Substitutions in a minibinder against PTS sugar transporter subunit IIA

The target is PTS sugar transporter subunit IIA from Butyricicoccus.

Target sequence: MTTATFDFMAPATGKCVPIEAVHHSLSDRTLGEGIAIFPNNNTVVAPCNGVITRVSDHAVTLFDSEHDIELLLTADMEAQHHDFQLHVKAGQTVTTGTELFSCDVAAIKAQGGYVDFSCIVTNLPAEEVSVCAGDVETGKTRMFSCSCPMV

Starting binder sequence: MEERERLKRKIEREWEAFQERFEIQIERYLQKFKNGSMSEERLKHLLAVEEKQREELEELFEEEMKALQ

Predicted starting complex, target first:
Amino acid sequence: MTTATFDFMAPATGKCVPIEAVHHSLSDRTLGEGIAIFPNNNTVVAPCNGVITRVSDHAVTLFDSEHDIELLLTADMEAQHHDFQLHVKAGQTVTTGTELFSCDVAAIKAQGGYVDFSCIVTNLPAEEVSVCAGDVETGKTRMFSCSCPMV
Amino acid sequence: MEERERLKRKIEREWEAFQERFEIQIERYLQKFKNGSMSEERLKHLLAVEEKQREELEELFEEEMKALQ
């Protein structure tokens, strides 16, 4: 069996950890494997080309139709921080680097608040997702890769 | 009583939203298979992942509904 590997670049700048190292809602962790970034910047960008399939007041779902990989990108912040700003809408086609959403990270941290940005692969089993931890820079550092069996 | 019913409706809406996402994903995969942009093996793999996820979330939904009885 031959496998193909697809790399995804960091959607934000900061310290990247496996999603298991942070405490998200149970359903986010049940939905897949991925990473969380403790950010030094305000903006999350698309890690790949694709189409935006869903948006909310804290998250964007992106489908990479070339590779059939679904990504959930979220901001996990304390509820009293209501500065989440969407830059895209459902149905929109995006390319790598397109701004998806932002929040004022410095303001949140100045108040002692919690924030991370996460990216979760939602339609592959965990063994098909390999994550990289450490310092990442938006669009430059490989954050994780996905692999799948090919026939 | 009113609080229990509010929570029950909230959980039901969350489960319905997941089912809608699930159906949309299945349709997307089937369409890509029909137009030749997804192999049969890839289709079977992704469908299996979706079904496992549905089963896990259905169990969670049932647990939450029982807690509200």
């Amino acid at each position: 069996m031959t496998t193909a590997t697809f790399d995804f670049m960091a959607p934000a700048t900061g310290k990247c950890v496996p999603i298991e190292a942070v405490h998200h809602s149970l359903s986010d962790r049940t939905l897949g494997e991925g990473i969380a970034i403790f950010p030094n910047n305000n903006t999350v960008v698309a890690p790949c080309n694709g189409v935006i399939t869903r948006v909310s007041d804290h998250a964007v779902t992106l489908f990479d139709s070339e590779h059939d990989i679904e990504l959930l990108l979220t901001a996990d912040m304390e509820a009293q921080h209501h500065d989440f700003q969407l830059h895209v809408k459902a149905g929109q086609t995006v390319t790598t680097g397109t701004e998806l959403f932002s929040c004022d990270v410095a303001a949140i941290k100045a108040q002692g608040g919690y924030v991370d940005f996460s990216c979760i692969v939602t339609n592959l089993p965990a063994e098909e997702v390999s994550v990289c931890a450490g310092d990442v820079e938006t669009g430059k550092t490989r954050m994780f890769s996905c692999s799948c069996p090919m026939v | 009583m009113e609080e229990r019913e509010r929570l029950k409706r909230k959980i039901e809406r969350e489960w319905e939203a997941f089912q809608e996402r699930f159906e949309i994903q299945i349709e997307r995969y089937l369409q890509k298979f029909k137009n030749g942009s997804m192999s049969e093996e890839r289709l079977k793999h992704l469908l299996a992942v979706e079904e496992k996820q549905r089963e896990e979330l259905e169990e969670l939904f049932e647990e939450e509904m029982k807690a509200l009885q």

All structures and binding changes described here are computed predictions rather than measurements.

The first mutant carries M38→H, at a binder loop residue that rests against target D68. With this substitution, predicted affinity falls sharply. The mutant cannot be placed reliably on the target, possibly because a rigid imidazole fits poorly where flexible methionine lay.

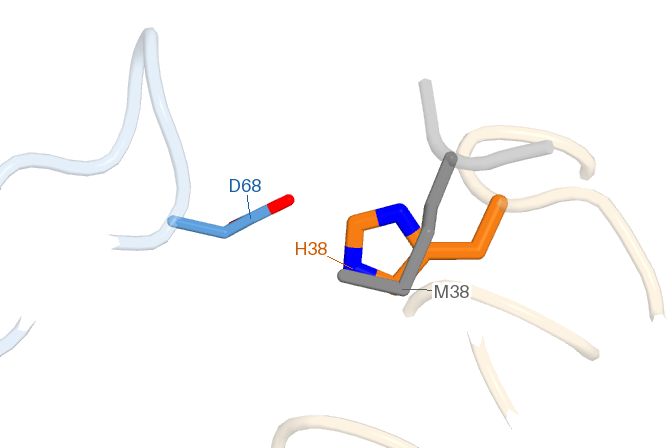
Binder M38→H near target D68, with the old side chain gray, the new one orange and the target residue blue. The close-ups each come from a single predicted structure, whose polar contacts are dashed; the text counts only contacts that most of the models share.

R21→W replaces an arginine in binder helix 1 that forms a salt bridge with target E70. Binding is predicted to be severely impaired. No dependable bound arrangement emerges, suggesting that a bulky, neutral indole cannot stand in for the long, positive side chain.

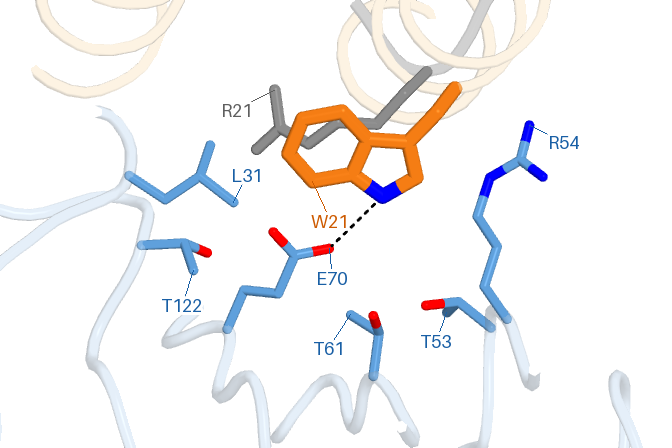
Binder R21→W with target L31, T53, R54, T61, E70 and T122.

Y29→N alters a helix 1 tyrosine that lies against target F63 and hydrogen-bonds to target N123. The substitution is expected to weaken the complex. The new contacts are uncertain, but asparagine is probably too short to reach both partners.

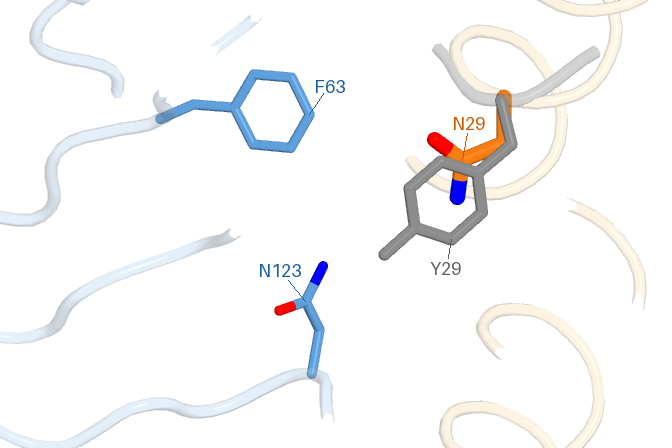
Binder Y29→N, overlaid on the earlier pose, with target F63 and N123.

M38→K puts lysine in place of the loop methionine that touches target D68. Modelled affinity drops steeply. Although lysine could in principle pair with aspartate, the mutant has no well-defined position on the target. Together with the histidine result, this suggests a need for methionine's nonpolar character.

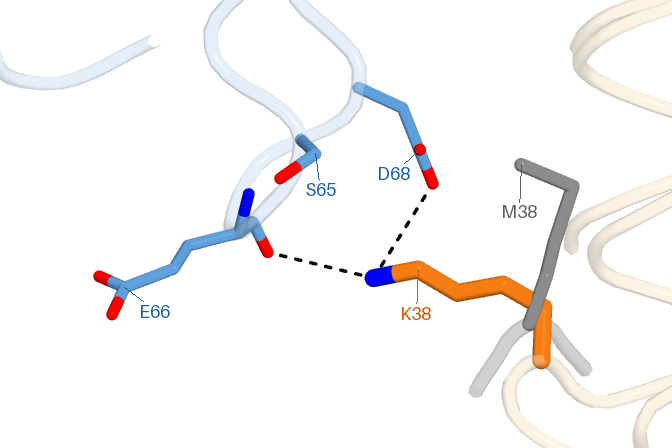
Binder M38→K with target S65, E66 and D68.

Q53→N shortens a helix 2 glutamine that contacts target L31 and hydrogen-bonds to the backbone of target L31 and T122. Predicted binding is improved, and the substitution is carried forward. N53 keeps the L31 packing and the T122 bond but gives up the bond to L31. The shorter amide may cost less conformational freedom to hold in place.

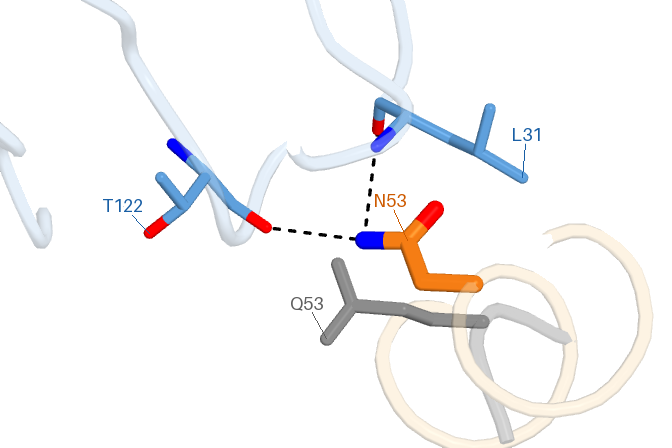
Binder Q53→N with target L31 and T122.

E50→D shortens a helix 2 glutamate that only grazes target N123. The complex is expected to be weaker than with the best design so far. D50 brushes target T122 and N123. Elsewhere, binder E20 and I24 gain packing against target R54, and binder L46 against N123, while binder Q25 and V49 lose it with target F63 and P125, respectively. These mixed shifts do not explain the decline.

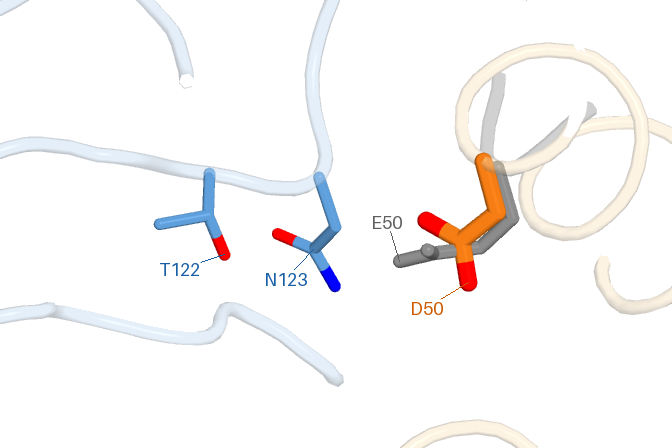
Binder E50→D with target T122 and N123.

E20→R reverses the charge of a helix 1 residue that is salt-bridged to target R54. When arginine takes this position, computed affinity falls a long way. The bound geometry is unresolved, but the likely cause is that an attractive pair has become two repelling arginines.

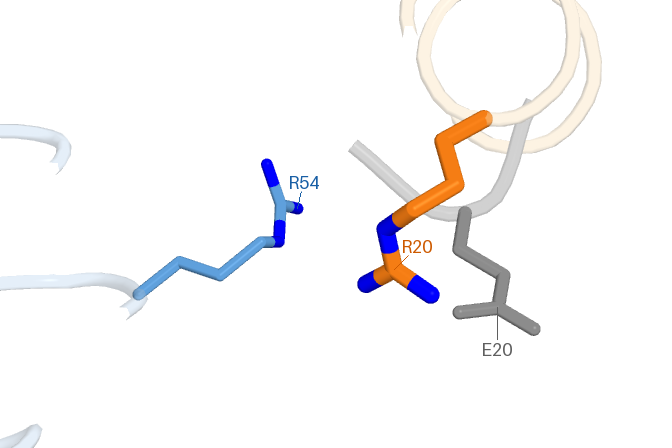
Binder E20→R with target R54.

E50→S exchanges the glutamate at the edge of target N123 for a small, neutral residue. Modelled binding is greatly improved, and the substitution joins Q53→N in the best design so far. S50 itself still only skims N123. Binder E20 gains packing against target R54, while binder Q25 loses it with target F63. Binder R21 gives up its salt bridge to target E70 and lies on target L72, near R54. Since aspartate did not help, the benefit may come from removing a negative charge from a binder facing target D68 and E70, although the contacts alone do not account for its size.

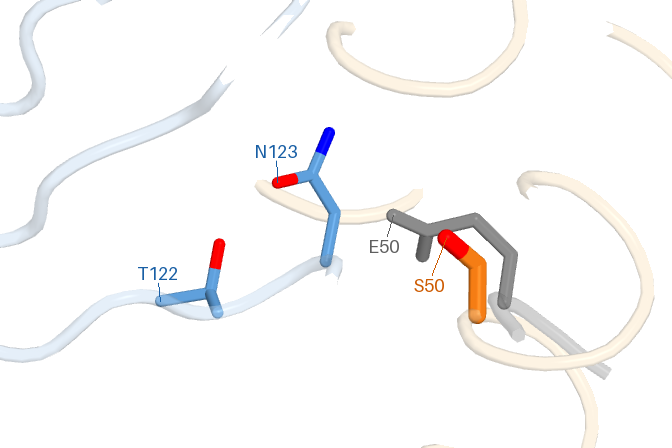
Binder E50→S with target T122 and N123.

R21→M removes the charge of the arginine that now touches target L72 and sits close to the similarly positive target R54. It is expected to weaken the complex considerably. M21 settles against target L31 and T122 instead. Any relief of repulsion is apparently outweighed by losing arginine's reach to L72, or perhaps its longer-range attraction to target E70.

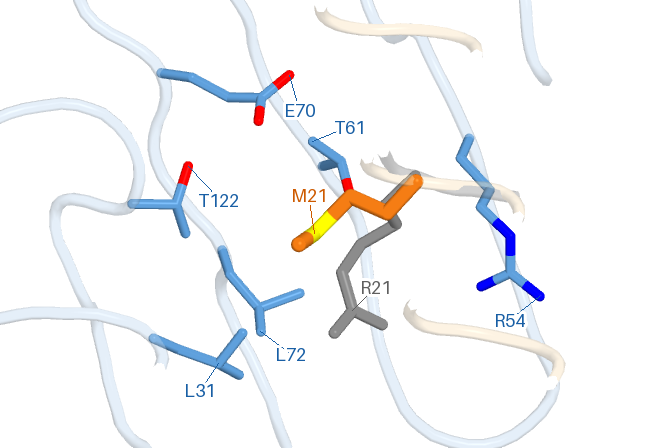
Binder R21→M with target L31, R54, T61, E70, L72 and T122.

W15→H changes a helix 1 tryptophan that has no persistent contact with the target. With histidine there, predicted affinity roughly holds, and the substitution is not kept. H15 also stays clear of the target, which probably explains the tolerance, although binder Q25 loses a hydrogen bond to target T122 and binder R42 loses contact with target C148.

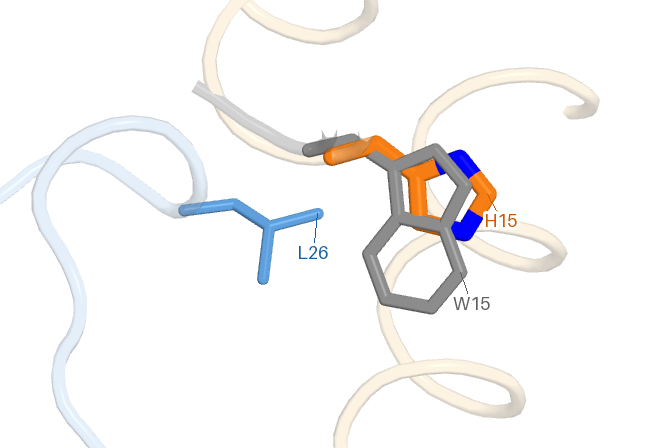
Binder W15→H with target L26.

L46→Q places an amide where a helix 2 leucine lightly touches target D68, N123 and L124. Computed binding is badly impaired. Q46 hydrogen-bonds to the N123 backbone, and nearby binder R42 and H45 gain contacts. In helix 1, however, E14 and Q25 lose hydrogen bonds to target L26 and T122, and I24 leaves target R54. Satisfying the new polar group may shift the binder at that helix's expense.

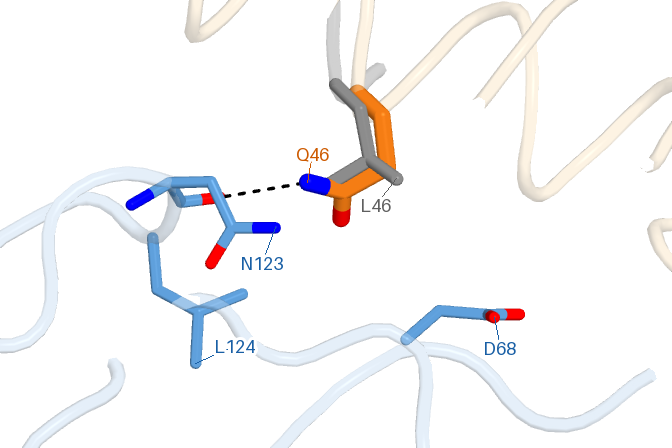
Binder L46→Q with target D68, N123 and L124.

Y29→W enlarges the aromatic residue that spans target F63 and N123. A much weaker complex is expected. The mutant has no trustworthy docked position. As asparagine was also unfavorable, the site seems to need tyrosine's particular combination of ring size and hydroxyl placement.

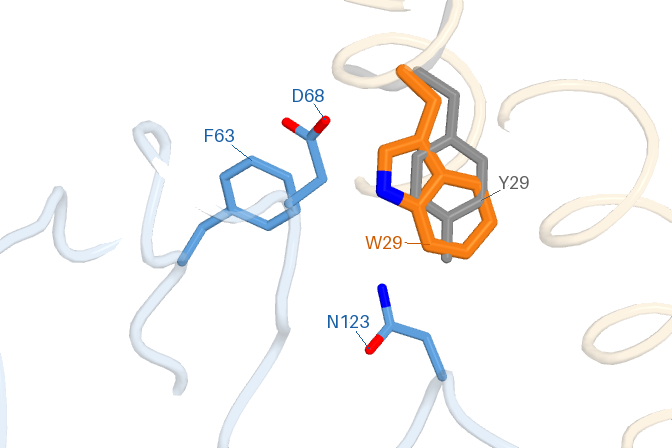
Binder Y29→W, overlaid on the earlier pose, with target F63, D68 and N123.

Q25→Y replaces a helix 1 glutamine that lies against target E70 and hydrogen-bonds to both E70 and target T122. When tyrosine is introduced, modelled affinity falls markedly. Its contacts cannot be assigned with confidence; a stiff ring may be hard to accommodate in this polar site.

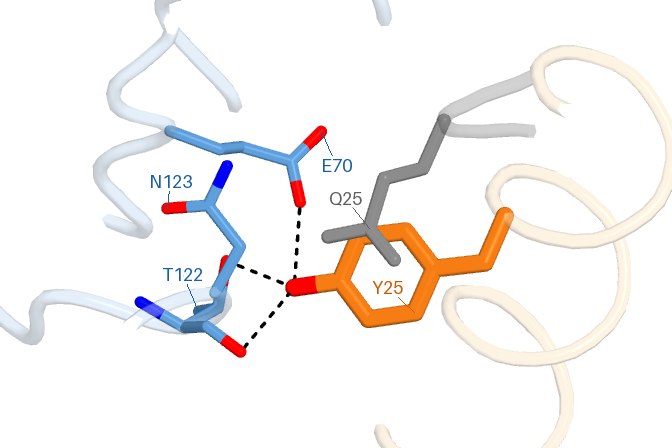
Binder Q25→Y with target E70, T122 and N123.

Q25→E turns the same glutamine, with its bonds to target E70 and T122, into an acid of similar shape. Binding is predicted to be strongly impaired. E25 remains against E70 but makes neither hydrogen bond, and binder L57 loses contact with target S27. The carboxylate probably suffers both from lacking a hydrogen-bond donor and from repelling E70.

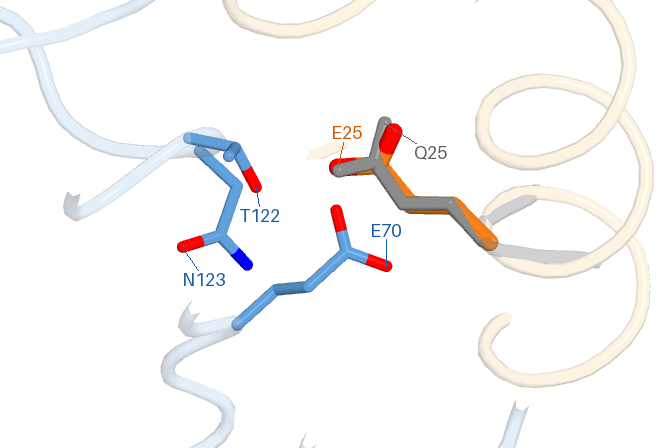
Binder Q25→E with target E70, T122 and N123.

F61→W enlarges a helix 2 phenylalanine that leans on target L26. It is expected to leave the complex about as stable as before, and is not retained. W61 makes no lasting target contact, and binder H45 loses its packing against target P125. The contact between F61 and L26 thus appears to contribute little.

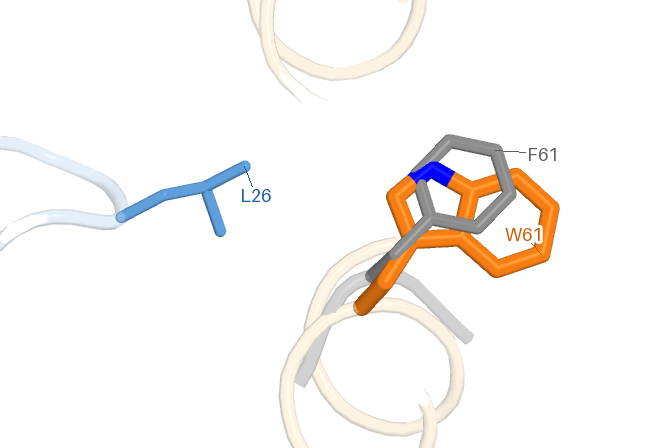
Binder F61→W with target L26.

R21→Q puts a neutral amide in place of the arginine beside target L72 and R54. With glutamine there, predicted affinity falls substantially. Q21 touches target E70 and hydrogen-bonds to it and to target T61, but binder Q25 loses its bond to target T122 and binder H45 its packing with target P125. As with methionine, new local contacts seem unable to replace arginine's length and charge.

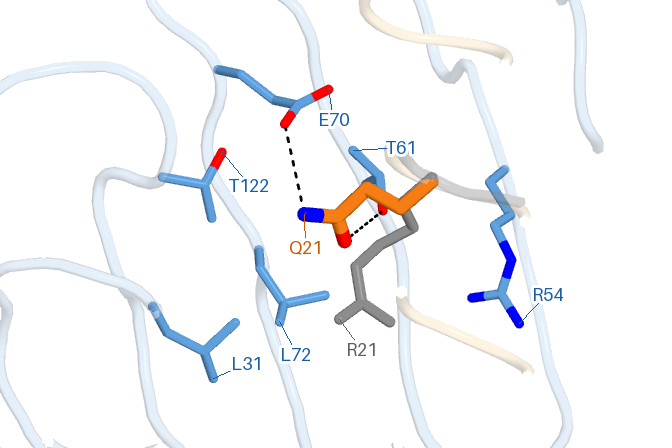
Binder R21→Q with target L31, R54, T61, E70, L72 and T122.

Q25→R introduces a positive charge where glutamine hydrogen-bonds to target E70 and T122. Computed binding is improved, and the substitution is kept. R25 forms a salt bridge with E70, hydrogen-bonds to the T122 backbone and lies along both residues and target N123, while binder V49 loses contact with N123. Arginine plausibly succeeds because it remains a flexible donor, unlike tyrosine, and complements the charge of E70, unlike glutamate.

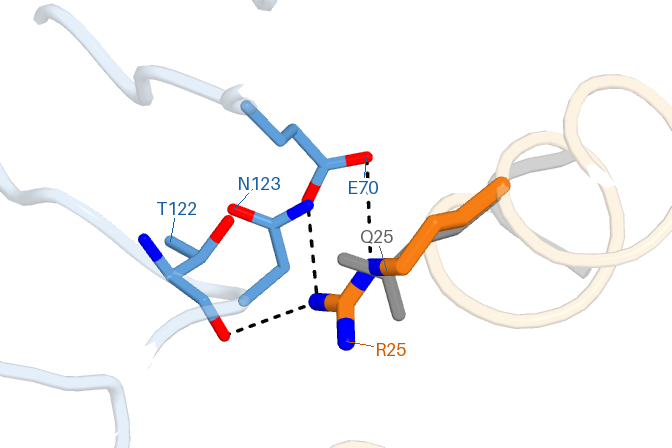
Binder Q25→R with target E70, T122 and N123.

The best design overall combines Q25→R, E50→S and Q53→N. Its interface is modelled with confidence, and it is predicted to bind far better than the starting design.

Final binder sequence: MEERERLKRKIEREWEAFQERFEIRIERYLQKFKNGSMSEERLKHLLAVSEKNREELEELFEEEMKALQ

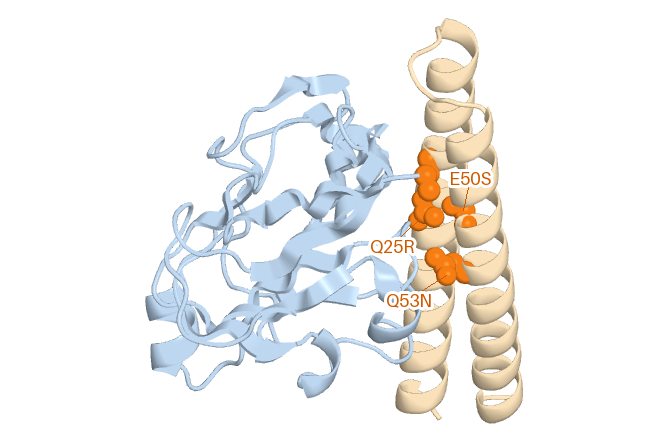
The final complex, with the target pale blue, the binder pale orange and the side chains from Q25→R, E50→S and Q53→N as orange spheres.

The predictions favor a binder whose first helix matches the target's charges: an acid at position 20 for target R54, and arginine at 25 for target E70 and the T122 backbone. They also favor arginine at 21, reaching target T61 and L72 despite the nearby R54, and tyrosine at 29, spanning target F63 and N123. Beyond that helix, they prefer nonpolar methionine at 38 and leucine at 46, a small neutral residue at 50, and a short amide at 53 directed at the T122 backbone. Binder K32, H45 and V49 add contacts with target D68, E128 and P125, respectively, but their importance is untested. Positions 15 and 61 each tolerate the one replacement tried.

The predictions disfavor a positive charge at binder position 20, an acid at 25 or 50, bulkier rings at 21, 25 or 29, a short side chain at 29, and polar replacements at 38 or 46. They also caution against adding a hydrogen bond for its own sake: glutamine at 21 or 46 bonds to the target, yet contacts elsewhere are lost and predicted binding is much weaker.